# A nanobody against a bacterial VOC family protein

Target, a bacterial VOC family protein: MKNYDNYFLPVDNMEEAKRYYEEILGLKKKFDFSDKGMVAYNIGNEEPAIILKDKNKFENLKPTIWFEVEDVAIFYKEMLNNDIKFLSEPFKIGTGNAVEFEDPFGNRLGVTDYIK

Starting nanobody: DVQLQESGGGSVQAGGSLTLSCTASGLNVGNYFPGWYRQAPGKERELIATIYENGSIYYKDSVQGRFIITRDNTGDNTKSTVTLQMNRLKPEDTAVYYCNTFHSSLIYETWGQGTRVTVSS

The target site combined an apolar patch (F31, F33, M38), a lysine-rich surface (K36, K53 to F58) and a loop running from F91 to G94. The nanobody met it chiefly with its three CDR loops. Numbering is sequential along each chain and follows no antibody scheme.

All structures and outcomes here came from computation, and real binding may differ. Each trial edited the incumbent, the best design up to that point.

## The far end of CDR3

In trial 1, Y108K rendered the binder more potent in predicted binding, and the variant became the incumbent. The tyrosine had rested against target G94, whereas the lysine found no lasting partner. The pose shifted, and binder N28 and Y32 lost their hydrogen bonds to the target backbone. These losses do not explain the gain.

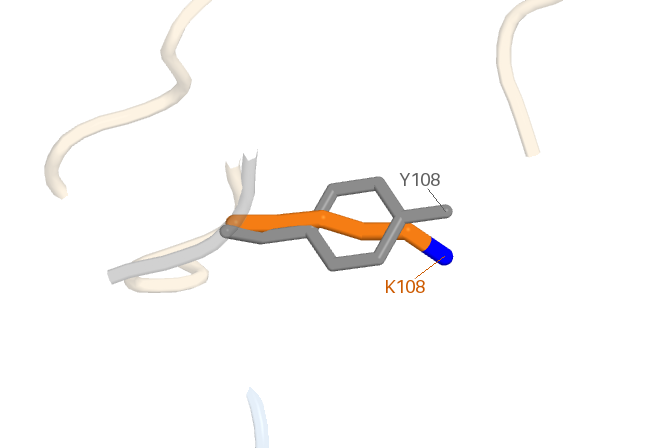
Y108K, with the old binder overlaid on the new pose and no target residue near enough to draw; close-ups show old side chains in gray, new ones in orange and target residues in blue. The close-ups each come from a single predicted structure, whose polar contacts are dashed; only those that persist from model to model count as bonds in the text.

## CDR3 and its neighbouring loops

The G35P/Y52R/F102G variant of trial 2 was compared with the incumbent, and its predicted binding was judged far worse. It could not be placed reliably on the target. Binder F102 had lain against target F33, K36 and M38, and binder Y52 against target K57. Glycine probably left a gap, while arginine brought a positive charge toward a lysine.

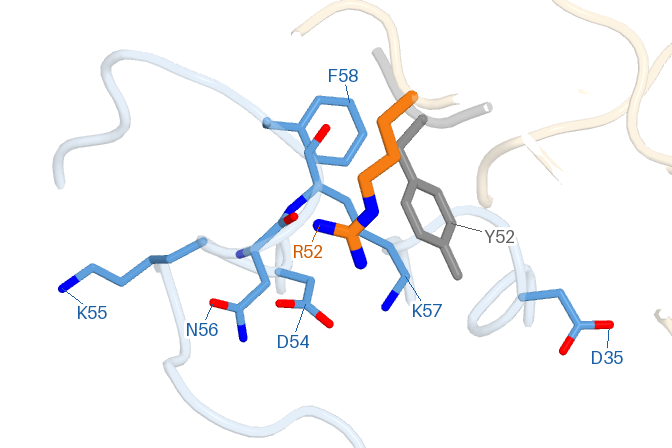
Y52R, overlaid on the earlier pose, near target D35, N56, K57 and F58.

Owing to S104T/L106F/E109F in trial 3, the modelled complex weakened greatly and had no dependable pose. The original side chains had touched target F58, I93 and F33, respectively. All three replacements were larger, so crowding was a possible cause.

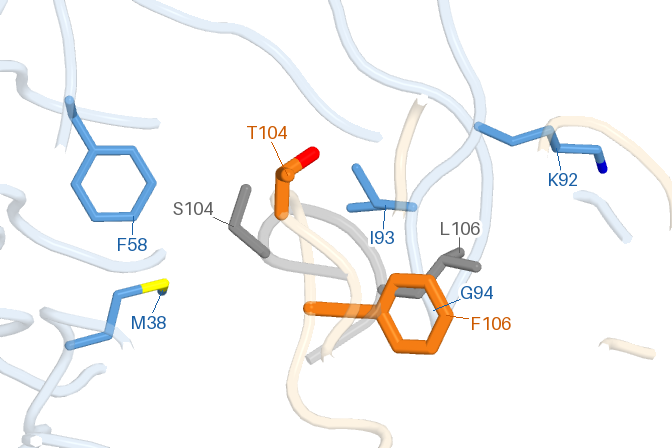
L106F and S104T, overlaid on the earlier pose, with target M38, F58, I93 and G94.

Relative to the incumbent, P34N/I107A/E109M in trial 4 made the predicted interaction much weaker, leaving the pose uncertain. Binder I107 had covered target F31 and F33, rings that alanine would struggle to reach. The other edits removed a rigid proline near target K36 and an acid beside target F33.

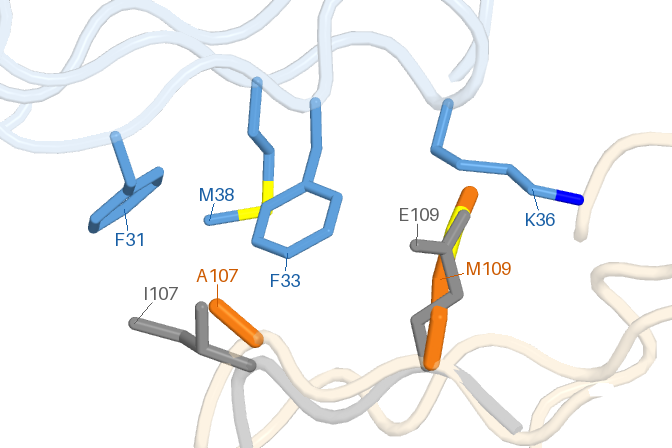
I107A and E109M, overlaid on the earlier pose, with target F31, F33, K36 and M38.

In trial 5, Y52D/F102H/S105T rendered the binder far less potent in the prediction, and no clear pose emerged. Aspartate might have complemented target K57, but it lacked the ring that had lain against it. Histidine at 102 kept a ring, though a smaller, more polar one, probably less suited to target F33 and M38.

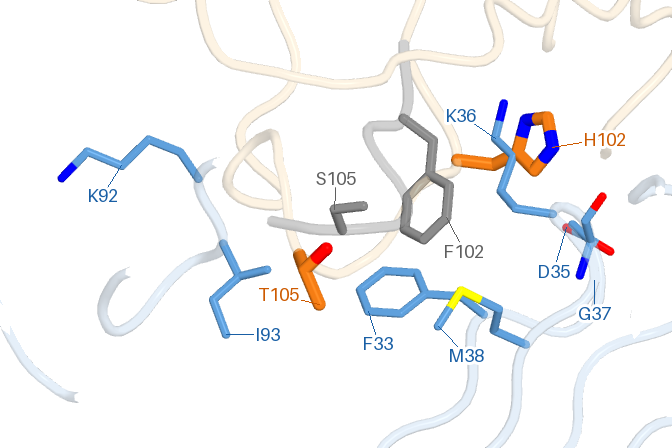
S105T and F102H, overlaid on the earlier pose, with target F33, K36, M38 and I93.

The N100W/F102Q/S105Y variant of trial 6 was judged far worse in computed binding. Its placement was unresolved. Tryptophan replaced an asparagine that had hydrogen-bonded to target K36, and glutamine replaced the ring beside that lysine. Either change could have masked the effect of tyrosine at 105.

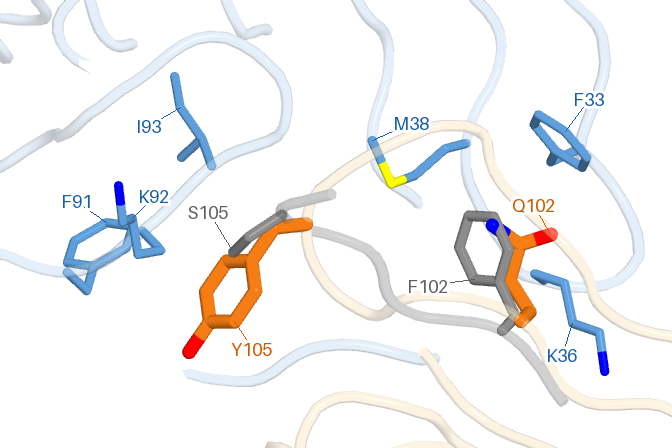
S105Y and F102Q, overlaid on the earlier pose, with target F33, K36, M38 and F91.

Owing to S56N/F102Y/L106M in trial 7, the predicted complex weakened sharply and lost its defined pose. Binder S56 had only grazed target N56, and methionine preserved the apolar character next to target I93. The added hydroxyl at 102 may have fitted poorly, although it was not tested alone.

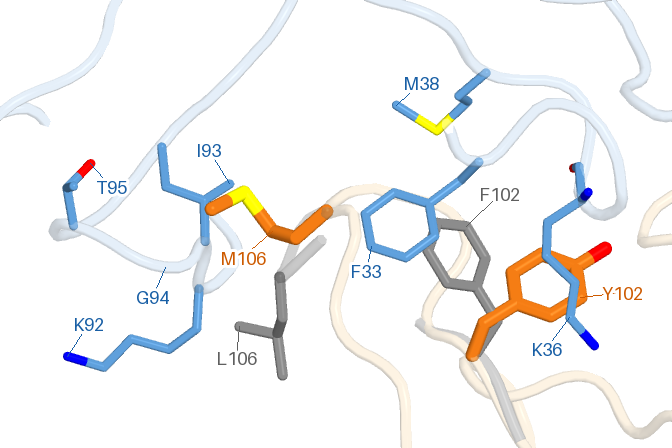
L106M and F102Y, overlaid on the earlier pose, with target F33, K36, M38 and I93.

## The CDR3 tip, CDR1 and CDR2

Relative to the incumbent, S104V/S105M/L106W in trial 8 made the expected interaction weaker. Valine kept the contact with target F58. Methionine reached target W66, F91 and I93, where serine had only skimmed the loop, and tryptophan lay on target G94 instead of I93. Binder L47 lost target D35, but other contacts formed, so added contact alone was evidently not enough.

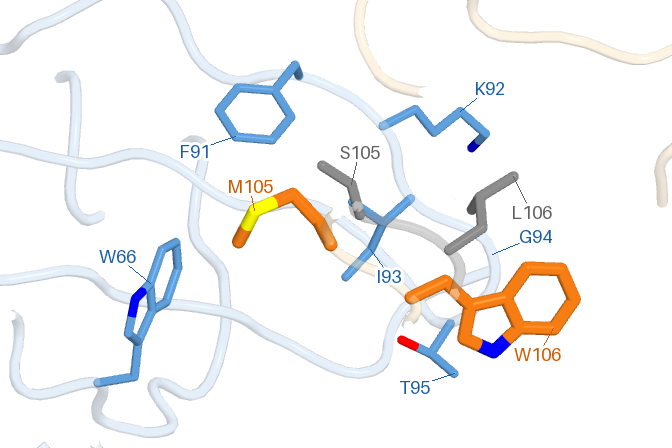
S105M and L106W with target W66, F91, I93 and G94.

In trial 9, Y52P/S104T rendered the binder much less potent in predicted binding, with no trustworthy pose. Proline removed the ring from target K57 and may have distorted CDR2. Threonine added a branch beside target F58, although similarly shaped valine had been compatible with a defined pose.

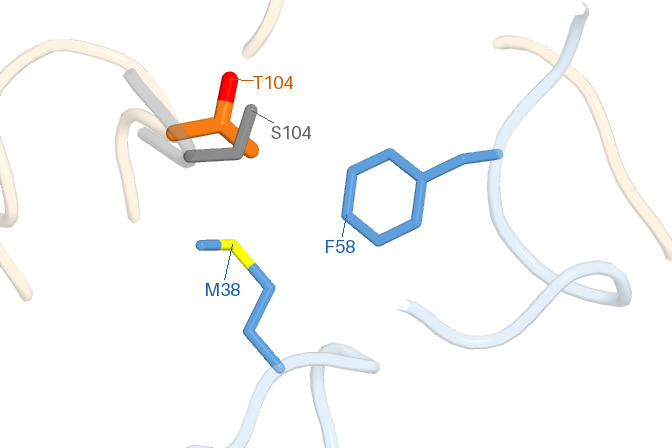
S104T, overlaid on the earlier pose, with target M38 and F58.

The G35D/L106R variant of trial 10 was judged far worse in modelled binding. It could not be positioned with confidence. Aspartate introduced a charge where glycine had just brushed target K36, and arginine replaced the leucine on target I93. Either may have been hard to accommodate.

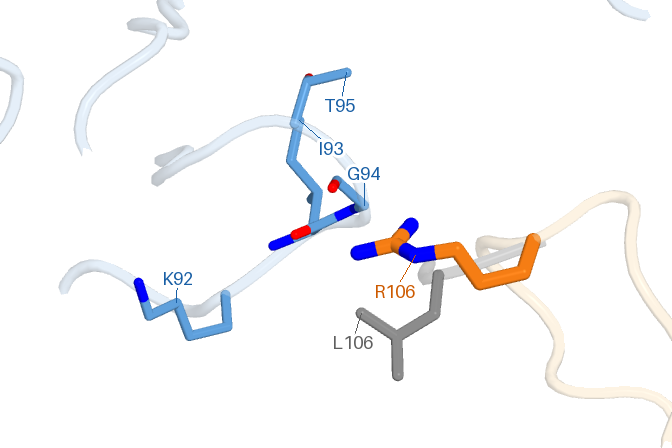
L106R, overlaid on the earlier pose, with target K92, I93, G94 and T95.

Owing to E53S/S105V in trial 11, the computed complex weakened greatly. Like the glutamate, serine 53 made a main-chain hydrogen bond to target K57 and touched F58. Valine gained target F91 and I93. The contacts offered no clear explanation for the decline.

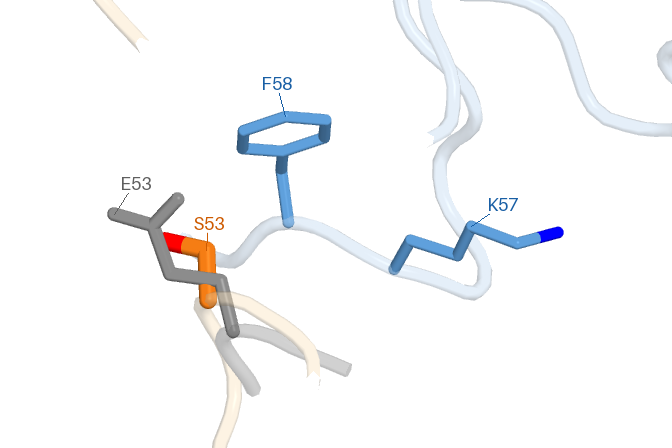
E53S with target K57 and F58.

Relative to the incumbent, E53G/L106E in trial 12 made the predicted interaction weaker. Glycine retained the main-chain bond to target K57 but lost the contact with F58, a plausible cost. Glutamate 106 still lay against target I93 and also reached G94, while binder L47 lost target D35.

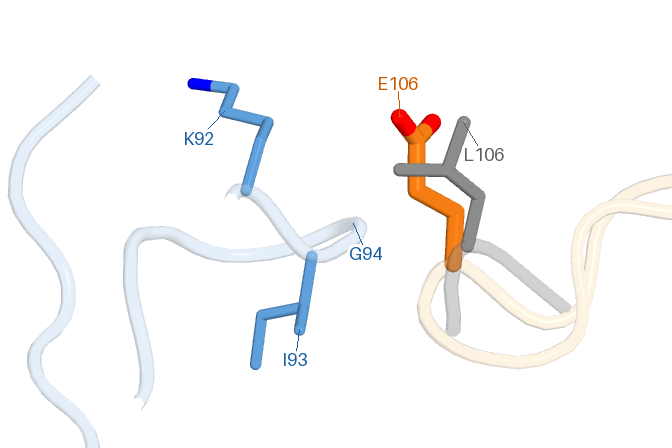
L106E with target K92, I93 and G94.

## CDR3 at the target's F91 loop

In trial 13, F33I/S105Y/L106E rendered the binder more potent in the prediction, and all three edits were carried forward. Binder F33 had made only glancing contact with target K36. Isoleucine settled against target K36 and F58, with a backbone hydrogen bond to K36. Glutamate 106 kept target I93 and bonded to the G94 backbone.

Tyrosine 105 lay against target W66 and F91 and hydrogen-bonded to E100, a mixed site apparently suited to a ring with a polar tip. Both S105Y and L106E had appeared in losing variants, so the accompanying edits mattered.

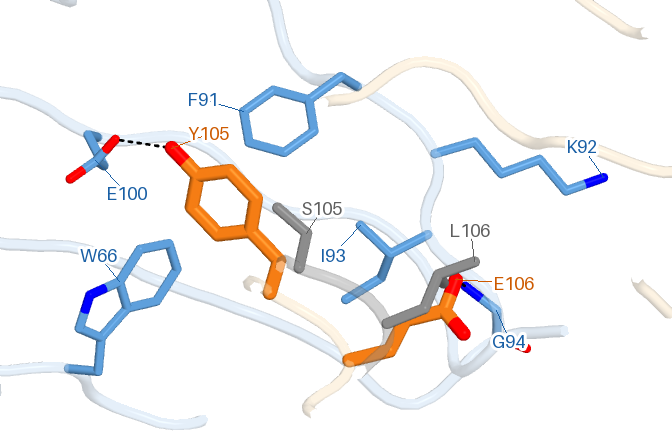
S105Y and L106E with target W66, F91, I93, G94 and E100.

The Y105L/I107A/E109D variant of trial 14 was judged far worse in predicted binding. Leucine found ample apolar contact but gave up the bond to target E100. Alanine kept target F31 while losing F33 and M38, and the shorter acid at 109 nearly lost target F33 as well. Binder I33 also left target K36. The missing bond and the thinner cover on the apolar patch probably both counted.

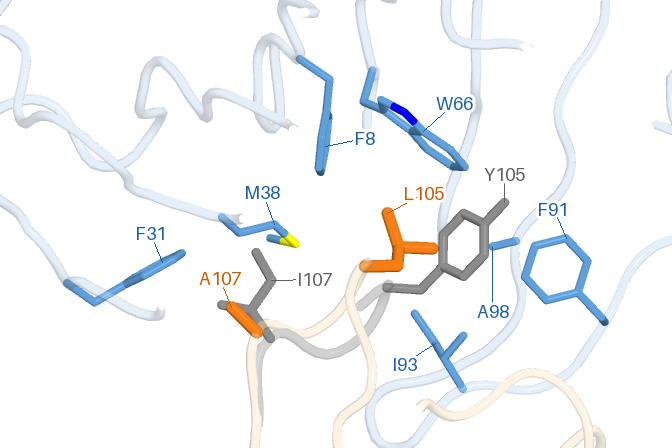
Y105L and I107A with target F31, M38, W66, F91 and I93.

## Around the target's lysines

Owing to G30R/Y32L/E53I/S104E in trial 15, the modelled complex strengthened, and the variant became the incumbent. Positions 30 and 32 made no persistent contact before or after. Isoleucine 53 preserved the main-chain bond to target K57 and the contact with F58. Glutamate 104 kept serine's contact with F58 and added a salt bridge to target K53. That charge pair was a plausible contributor, but binder N28, Y52 and S56 also gained hydrogen bonds to the target backbone.

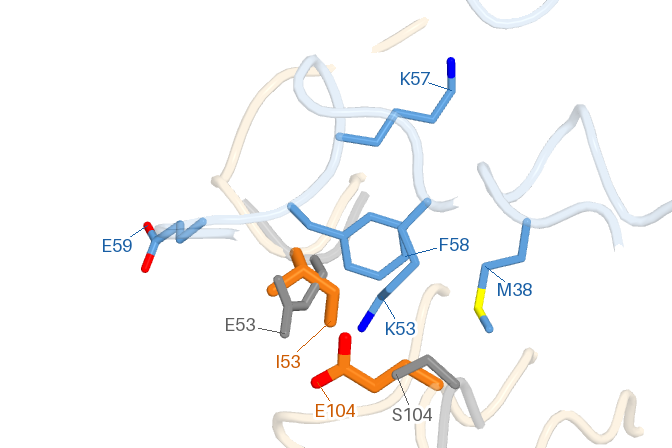
E53I and S104E with target M38, K53, K57 and F58.

Relative to the incumbent, F102N/Y105E in trial 16 made the expected interaction far weaker, and the pose became unreliable. Two rings were lost, one from target F33, K36 and M38 and the other from target W66 and F91. Glutamate may also have been repelled by target E100, the tyrosine's former partner.

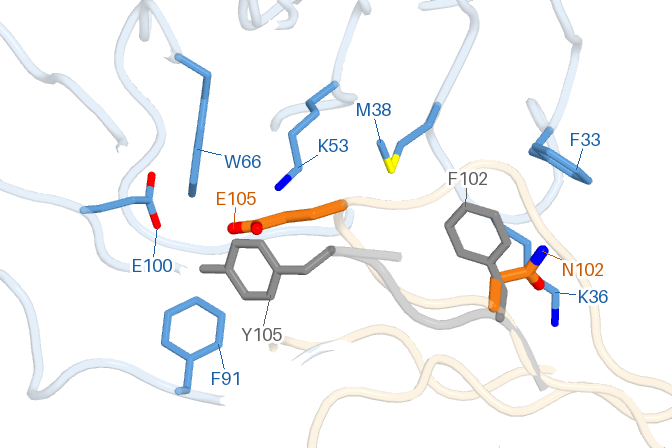
F102N and Y105E, overlaid on the earlier pose, with target F33, K36, M38, W66, F91 and E100.

In trial 17, P34G/Y52R/F102K rendered the binder far less potent in computed binding, without a credible pose. The rings beside target K57 and K36 both gave way to positive side chains, inviting repulsion. Arginine also removed the tyrosine that had bonded to the target D35 backbone, and glycine may have loosened CDR1.

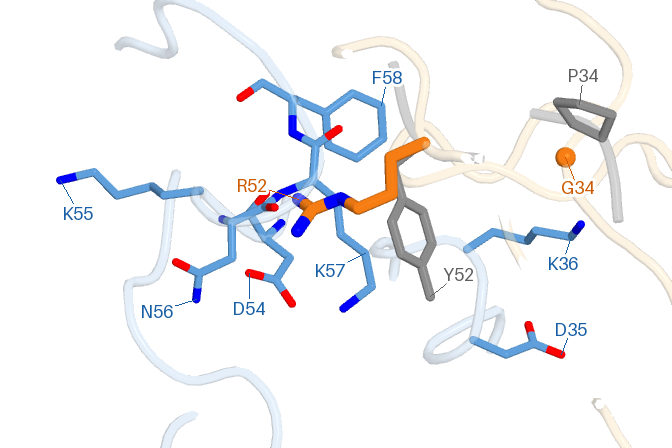
Y52R and P34G, overlaid on the earlier pose, with target D35, K36, K57 and F58.

## From target E100 to CDR1

The Y105H variant of trial 18 was judged far worse in predicted binding. Histidine touched target F91 and I93 but lost W66 and the bond to E100, and binder L27 lost target K92. This single edit showed that not every ring would serve. Tyrosine's reach and hydroxyl probably mattered, consistent with the leucine and glutamate variants.

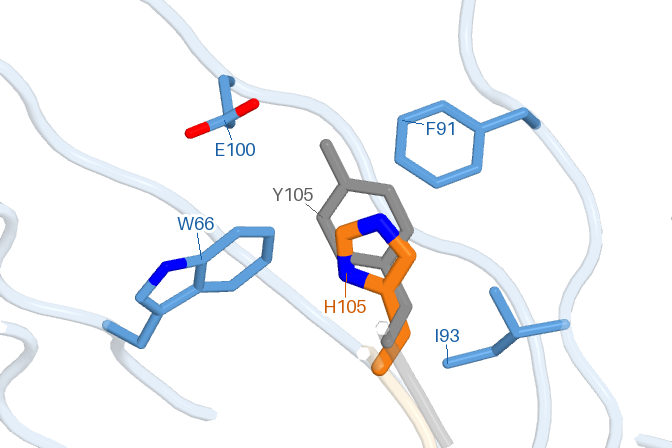
Y105H with target W66, F91, I93 and E100.

Owing to N28Q/G35T in trial 19, the predicted complex strengthened, and both edits were kept. The longer glutamine retained asparagine's bond to the target K92 backbone and added contact with F91. Threonine hydrogen-bonded to target K36, which glycine had hardly reached, perhaps fitting where proline and aspartate had not. Binder L47 regained target D35, while I33 and Y52 each lost a hydrogen bond and Y105 traded target W66 for I93. The two edits could not be credited separately.

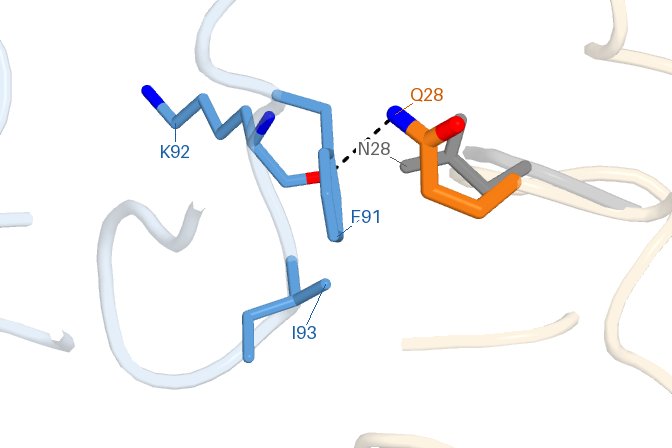
N28Q with target F91, K92 and I93.

## The whole interface

The best design overall carried N28Q/G30R/Y32L/F33I/G35T/E53I/S104E/S105Y/L106E/Y108K. It was predicted to bind far better than the starting nanobody, through a confidently modelled interface.

Final nanobody: DVQLQESGGGSVQAGGSLTLSCTASGLQVRNLIPTWYRQAPGKERELIATIYINGSIYYKDSVQGRFIITRDNTGDNTKSTVTLQMNRLKPEDTAVYYCNTFHEYEIKETWGQGTRVTVSS

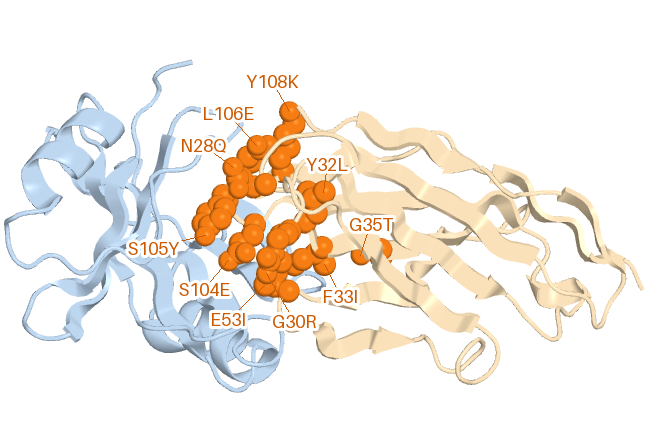
The final complex, with the target in pale blue, the binder in pale orange and side chains that differ from the start as orange spheres.

The predictions favored apolar cover on target F31, F33 and M38, supplied by binder F102 and I107, and a ring against target K57, supplied by binder Y52. Every variant that replaced one of these fared far worse, though always with other edits present. Tyrosine at binder 105 had the most direct support, lying on target F91 while bonding to E100.

Around this core, the favored design met the target's lysines with polar or acidic partners: binder T35, N100 and E109 for K36, and binder E104 for K53. Binder I33 and I53 lay against target F58, CDR2 paired its backbone with target K57, and binder Q28 and E106 bonded to the backbone at target K92 and G94. Lysine was preferred to tyrosine at binder 108, for reasons that remained unclear.

The predictions argued against shrinking the apolar anchors, placing positive side chains at binder 52 or 102, and trading the tyrosine at 105 for a residue that offered contact without the bond to target E100.